Designing a minibinder against RecX

How does a small protein grip a surface where greasy and charged side chains lie side by side? This site on the regulatory protein RecX from Tissierellia is mostly helical, and it mixes hydrophobic residues with several acids. Covering a hydrophobic group is generally favorable, but covering an acid strips away water that a polar partner must replace.

The target sequence is MKYTCTECCLMFLKNTRTEAETIKYLKDNDYSESEIDEAIKYAKEVGYINDIDYINAYVSDHLLINKWGPQKIIFKLKEKGISGEAVNFALMDNEEIIKRNLYAQVEKKAKGLNLEDFKTKQKVINHLVSRGYDYSSAKNALEDYIDDNR

The starting binder, 94 residues long, is SIDPEKLTNEELFELLKGIKSDKDKKELFMKAIKNLIVRDNKESIEIALEVILEAAKEKLVAKDFVQLVIYKIKKKPAAKGFEKEIDEILKEVS

In silico complex, binder last:
């Protein structure tokens, strides 16, 4: 009926998880702190938990597939128990892709709209903010688009 | 303002040494390190590793940042032959 903490841990890690997600899962299954510590240490030693690999894959996948802005990626990683300077560096390492994605999304969303209308501009900016771009970056990208298409 | 992309490897080295302990220049520090890694030559990789080791010894950089920098360096062809330096850095932050 009951698996050892390490067995339960390895079963959970058949899908990629963060260290924090794995600890939470094992606590929810009523294992003791010392049992969890042992299981986590083992999982890290054998490479089944690696938050650095997780950050790189997560940032890459969500820039490629979802084209999220940095604020959304930061928020989602924080929900997974990952925050810190590595996330900042990973996003900065990808700033060219983030910028290309932003400008492509501006073009797609703004095409054919009356961008002299203030409310129309705000709708475009708000859409980009909902995608994870900060207001200033979204606003500046839209203004660049307007200037380039005059 | 300073643009790391326009600096030589020597200028990047001097910049990094000058700002490594300046909390207000962390973003610039990271950009300079990124530029050395992207150049992917023996000199640029050697400089990045030297600066990171010094900063790690002085407790000026976070463990997770060092680990990610090393992760990115290890993917670069020019990093071949720096295994000892990489191991020393990872030990320093372990």
């Amino acid at each position: 009926m009951k698996y050892t903490c390490t067995e339960c841990c390895l079963m959970f890690l058949k899908n990629t998880r963060t260290e924090a997600e794995t600890i939470k899962y094992l606590k929810d299954n009523d294992y003791s702190e010392s049992e969890i510590d042992e299981a986590i240490k083992y999982a890290k030693e054998v490479g089944y938990i690696n938050d650095i690999d997780y950050i790189n894959a997560y940032v890459s996948d969500h820039l490629l597939i979802n084209k999220w802005g940095p604020q959304k990626i930061i928020f989602k990683l924080k929900e997974k128990g990952i925050s810190g300077e590595a996330v900042n560096f990973a996003l900065m390492d990808n700033e060219e892709i983030i910028k290309r994605n932003l400008y492509a999304q501006v073009e797609k969303k703004a095409k054919g709209l009356n961008l002299e209308d203030f409310k129309t501009k705000q709708k475009v900016i708000n859409h980009l903010v909902s995608r994870g771009y900060d207001y200033s970056s979204a606003k500046n990208a839209l203004e660049d688009y307007i200037d380039d298409n005059r | 303002s300073i643009d790391p992309e326009k600096l030589t490897n020597e200028e990047l080295f001097e910049l990094l040494k000058g700002i490594k302990s300046d909390k207000d220049k962390k973003e610039l520090f990271m950009k300079a390190i990124k530029n050395l890694i992207v150049r992917d030559n023996k000199e640029s990789i050697e400089i990045a590793l030297e600066v990171i080791l010094e900063a790690a010894k002085e407790k000026l950089v976070a463990k997770d940042f060092v680990q990610l920098v090393i992760y990115k360096i290890k993917k670069k062809p020019a990093a071949k032959g720096f295994e000892k330096e990489i191991d020393e850095i990872l030990k320093e932050v372990s």

All structures and shifts in binding described here come from computation, not experiment. At the outset, binder helices 2 and 4 lie against the target helix that bears E85, F89, M92 and D93.

We begin with E5Y, in a binder loop where the glutamate sits near a like charge, target E96. Per the model, binding moves neither up nor down, so the starting design stays. The tyrosine finds no steady partner, and the repulsion it removes is probably minor.

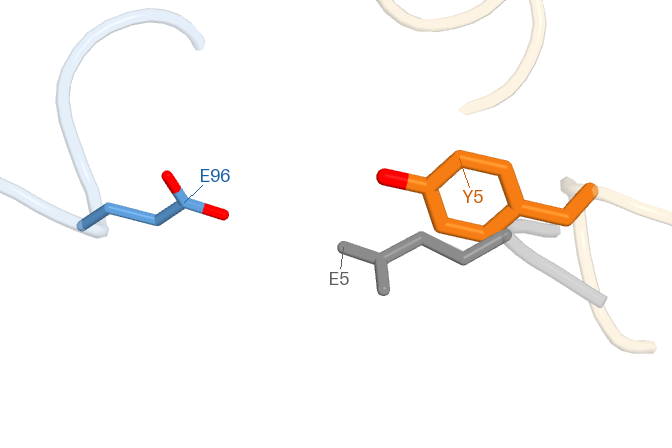
E5Y is shown with target E96, with the old side chain in gray, the new one in orange and the target residue in blue. In every panel, a dashed line is a polar contact in that particular model; the text follows the consensus of the predictions, so the two can differ.

The next round tries A62R. This loop alanine rests against target E85. Predicted binding after the change is reduced, and we keep alanine. The arginine still touches E85 and hydrogen bonds to it through the backbone, but forms no salt bridge. Meanwhile binder D64 comes close to that same acid, which may explain the loss.

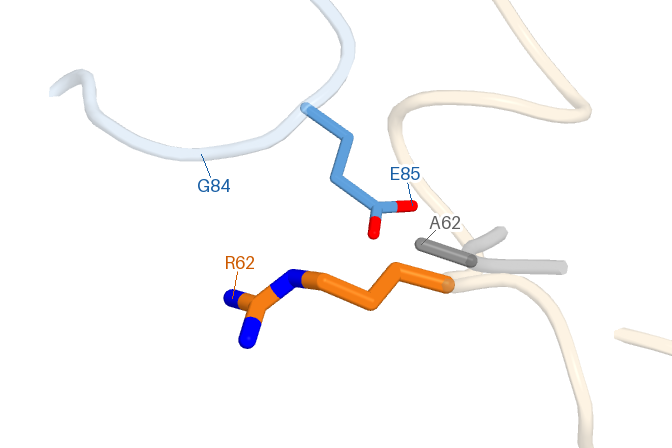
A62R is shown with target G84 and E85.

Now consider M30Y+A62S. Binder M30, in helix 2, lies against target E85, F89 and M92, while A62 touches E85. Carrying both changes, the binder is predicted to be about unchanged in binding, and neither is kept. The tyrosine covers the same three residues, and the serine hydrogen bonds to target S83 and E85. Elsewhere, binder K34 loses its packing with target D93, and binder Y71 with target N56, so gains and losses may cancel.

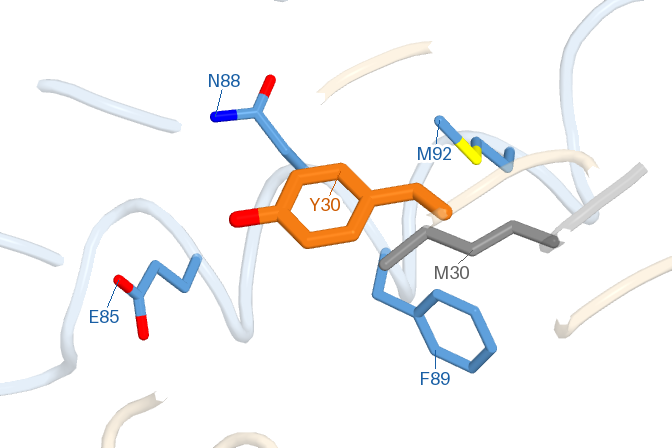
This close-up shows M30Y with target E85, N88, F89 and M92.

In I37M+I52M, two binder isoleucines become methionines. I37, in helix 2, only grazes target F89, and the binder's I52, in helix 3, has no lasting target contact. The prediction is that the pair may make the binder more potent, and this becomes the best design so far. M37 now packs against F89, while M52 stays out of contact. A longer, flexible side chain plausibly reaches the ring better, although this round cannot separate the two changes.

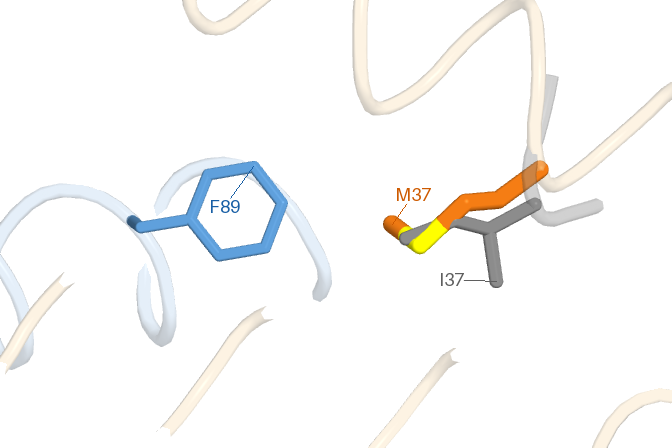
I37M is drawn with target F89.

With M30Q+M37I, we alter two methionines that both touch target F89, with M30 also meeting E85 and M92. Once these are introduced, predicted affinity falls sharply, so both methionines stay. Q30 keeps F89 and M92 but loses E85, and I37 makes no steady contact. Thinner hydrophobic cover around F89 is a reasonable explanation, with the blame undivided.

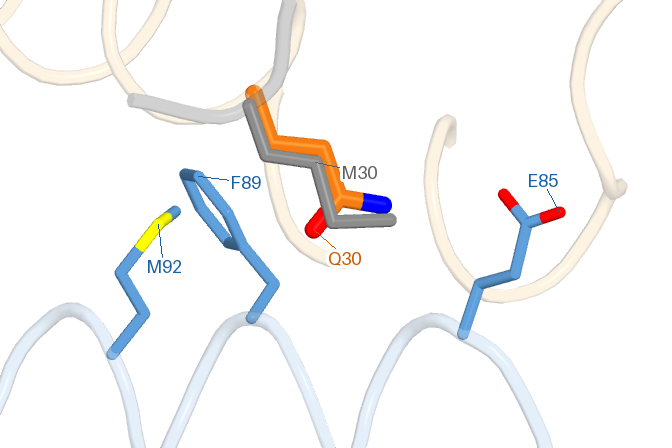
M30Q appears with target E85, F89 and M92.

The following round is K31F+D64Q. Binder K31, in helix 2, touches target M92, and D64, in helix 4, sits against target A86 and hydrogen bonds to its backbone. Per the model, binding moves downward from the best design so far, and the pair is dropped. Q64 finds other target partners in D51, I82 and the S83 backbone, but F31 finds none. Binder K34 also loses contacts with target F89, M92 and D93, which suggests a loosening of helix 2.

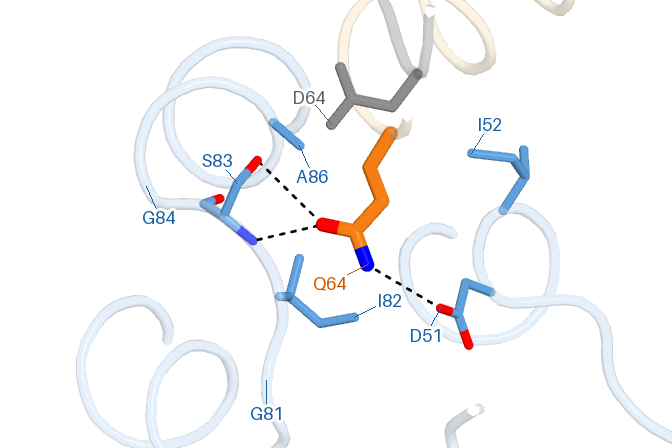
D64Q is shown among target residues including D51, I82, S83 and A86.

K76R exchanges one positive side chain for another at a binder loop position with no steady target contact. Computed binding after the change is essentially the same, and lysine stays. The arginine does not engage the target either, presumably because it is too far away.

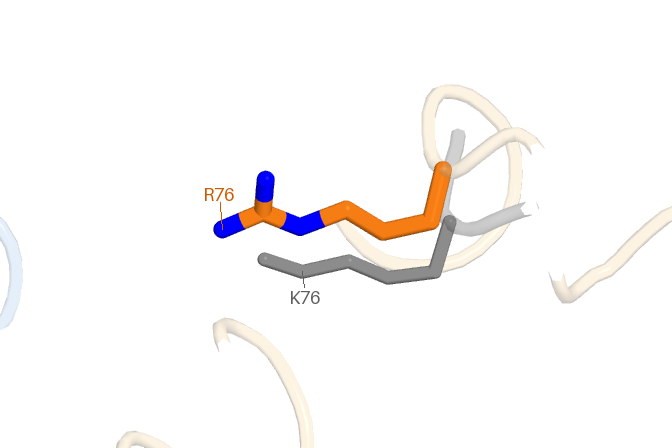
K76R is shown with no target residue near enough to be drawn.

Next comes K34H+M37T. Binder K34, in helix 2, lies along target F89, M92 and D93, hydrogen bonds to the M92 backbone and forms a salt bridge with E95. Binder M37 touches F89. Carrying this pair, the binder is predicted to be severely impaired, and we set it aside. The histidine keeps the packing and hydrogen bonds to D93, but lacks the backbone bond and the salt bridge. The short threonine hardly reaches F89. Either loss could matter.

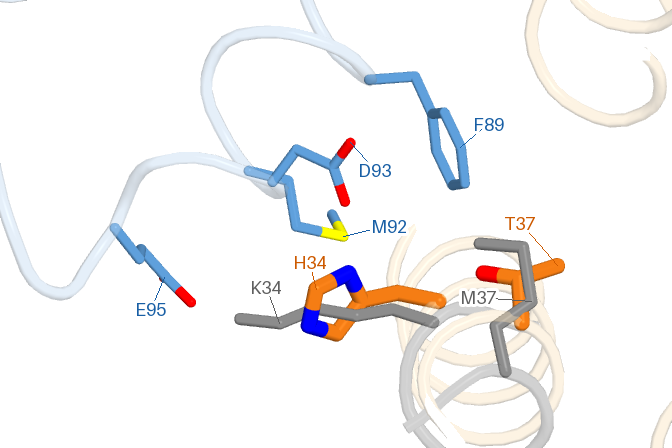
This close-up shows K34H+M37T with target F89, M92, D93 and E95.

K34R+M37W starts from the same lysine and methionine, which share target F89. In the model, this pair may render the binder less potent, and it is not kept. The arginine forms a salt bridge with target D93 but gives up F89, E95 and the M92 backbone bond. The tryptophan does touch F89, while binder K72 loses its contact with that ring. These larger side chains may fit the space around F89 less well.

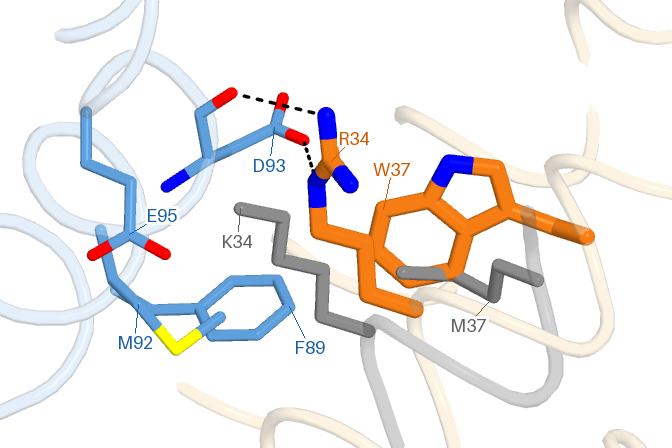
K34R+M37W is drawn with target F89, M92, D93 and E95.

K31R changes the binder lysine that leans on target M92. With arginine introduced, predicted affinity rises, giving a new best design so far. R31 retains M92 and adds a salt bridge to target E95. Arginine seems suited to this mixed surface, since its hydrocarbon stem can lie on the methionine while its charged tip reaches the acid.

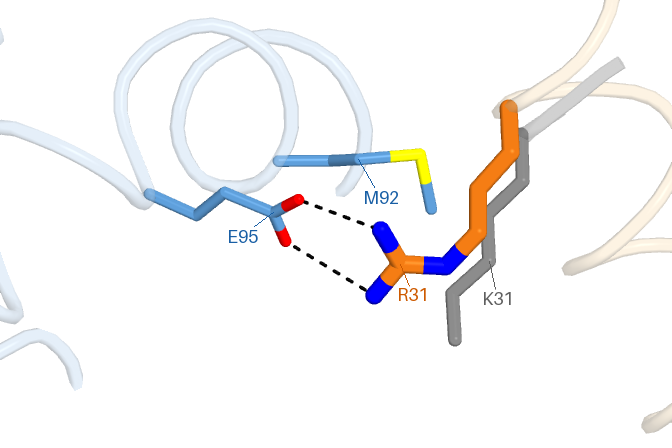
K31R appears with target M92 and E95.

We then try K34Y, replacing the lysine that contacts target F89, M92, D93 and E95. Per the model, binding moves upward, and the change is carried forward. The tyrosine packs against F89, M92 and D93, preserves the bond to the M92 backbone and adds a hydrogen bond to D93. It gives up the E95 salt bridge, but binder R31 now serves that acid. The likely advantage is a broad ring combined with both hydrogen bonds. Neither histidine nor arginine kept the M92 bond, although each was tested alongside a change at position 37 and without R31.

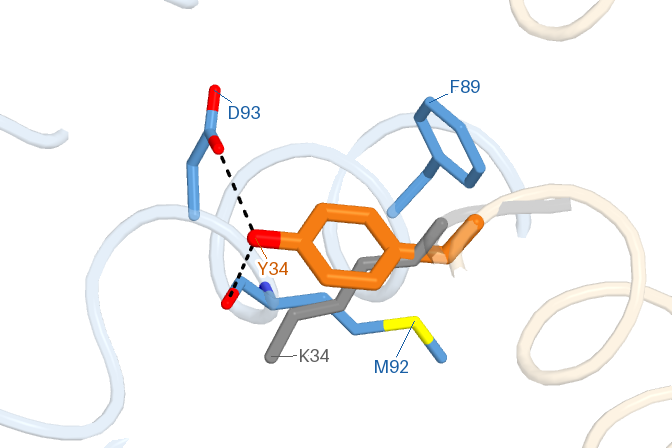
K34Y is shown with target F89, M92 and D93, with the old binder superimposed on the new pose.

L68T takes us to helix 4, where the leucine nestles among target I52, A86, F89 and A90. Predicted binding after this change is greatly reduced, so leucine stays. The threonine still touches the first three but loses A90. Binder I33 also slips off F89, and binder Y34 loses its bond to the M92 backbone. A shorter, more polar side chain probably fills this hydrophobic patch poorly.

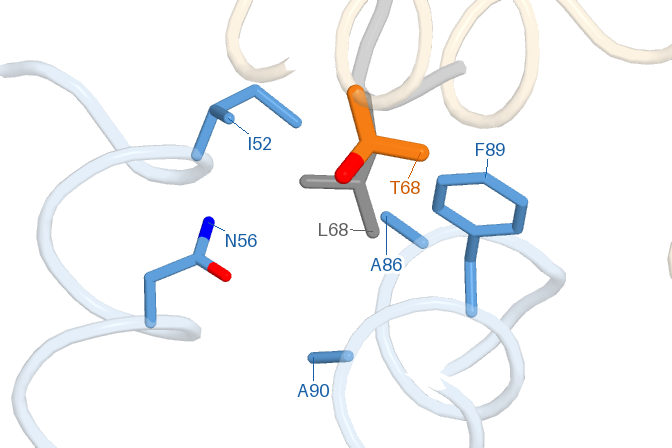
This close-up shows L68T with target I52, N56, A86, F89 and A90.

In I33Y+Q67I, the old residues are binder I33, touching target F89 from helix 2, and Q67, touching target I52 from helix 4. Carrying both, the binder is strongly impaired in modelled binding, and we discard the pair. Each new residue keeps its predecessor's partner, so the direct contacts do not explain the drop. Binder R31 and D64 lose packing with target M92 and A86 respectively, perhaps a sign of a disturbed fit.

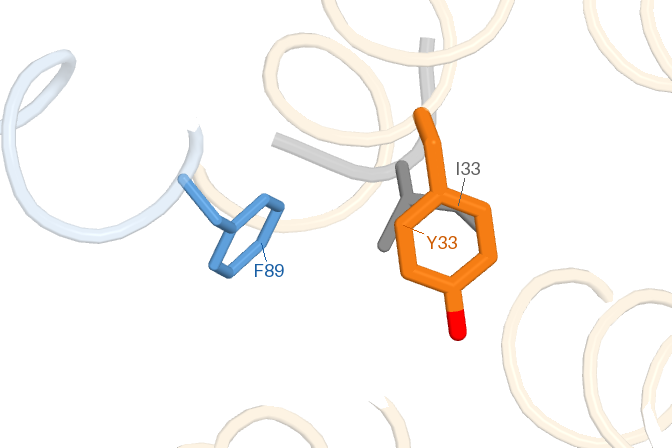
I33Y is drawn with target F89.

Now M30Y is tried alone. In the best design so far, this methionine touches target E85 and N88. The model suggests that the change may leave the binder equally potent, and methionine is retained. The tyrosine packs against E85 and hydrogen bonds to it, but no longer touches N88, apparently an even trade.

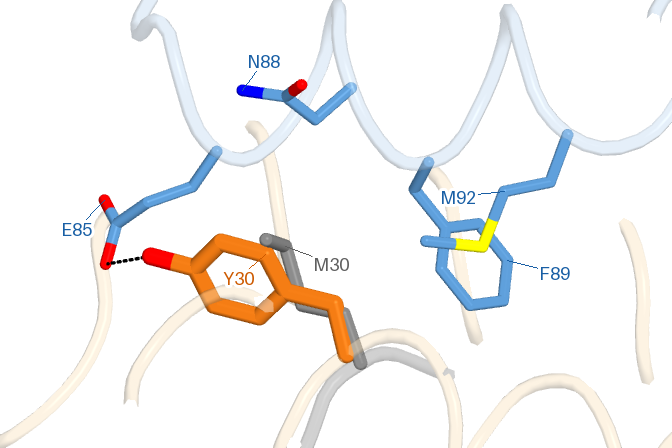
M30Y appears with target E85, N88, F89 and M92.

D64H replaces a binder aspartate that now rests on target S83 and A86 and hydrogen bonds to both the side chain and backbone of S83. With histidine introduced, predicted affinity holds steady, so aspartate remains. The histidine keeps the S83 backbone bond, hydrogen bonds to target D51, and packs against D51 and I82. These contacts probably compensate for those lost. Glutamine made similar ones, hinting that K31F contributed to that earlier decline, though the surrounding design differed.

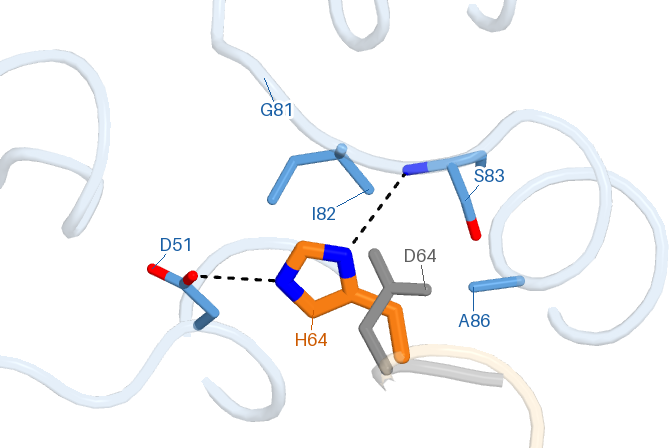
D64H is shown with target D51, G81, I82, S83 and A86.

The best design overall carries K31R+K34Y+I37M+I52M and is predicted to bind far better than the starting design, with a confidently modelled interface.

Its sequence is SIDPEKLTNEELFELLKGIKSDKDKKELFMRAIYNLMVRDNKESIEIALEVMLEAAKEKLVAKDFVQLVIYKIKKKPAAKGFEKEIDEILKEVS

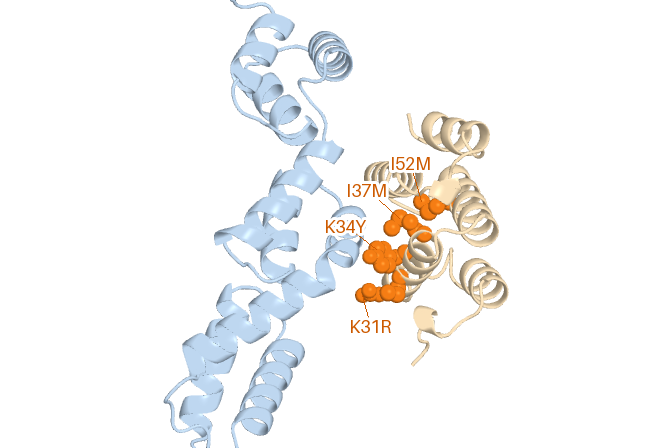
The whole final complex is shown with the target in pale blue, the binder in pale orange and the side chains that differ from the start as orange spheres.

The predictions favor a binder that surrounds target F89 with hydrophobic packing, supplied here by I33, Y34 and M37 on helix 2 and by F65, L68, V69 and the stem of K72 on helix 4. Single changes give the clearest support for leucine at binder position 68, a hydrogen bonding tyrosine at 34 and an arginine at 31 that reaches target E95. Methionine at 37 also looks favorable, though it was only tested in paired changes. Around this core, the modelled interface pairs binder K26 with target E85, and binder K72 with target D93. Binder positions 5 and 76 tolerate the changes tried, as does 30 with tyrosine and 64 with histidine. The predictions disfavor a small polar residue at 68 and arginine at 62, and they advise caution with combinations that shorten or enlarge M37 or that alter I33 and Q67 together.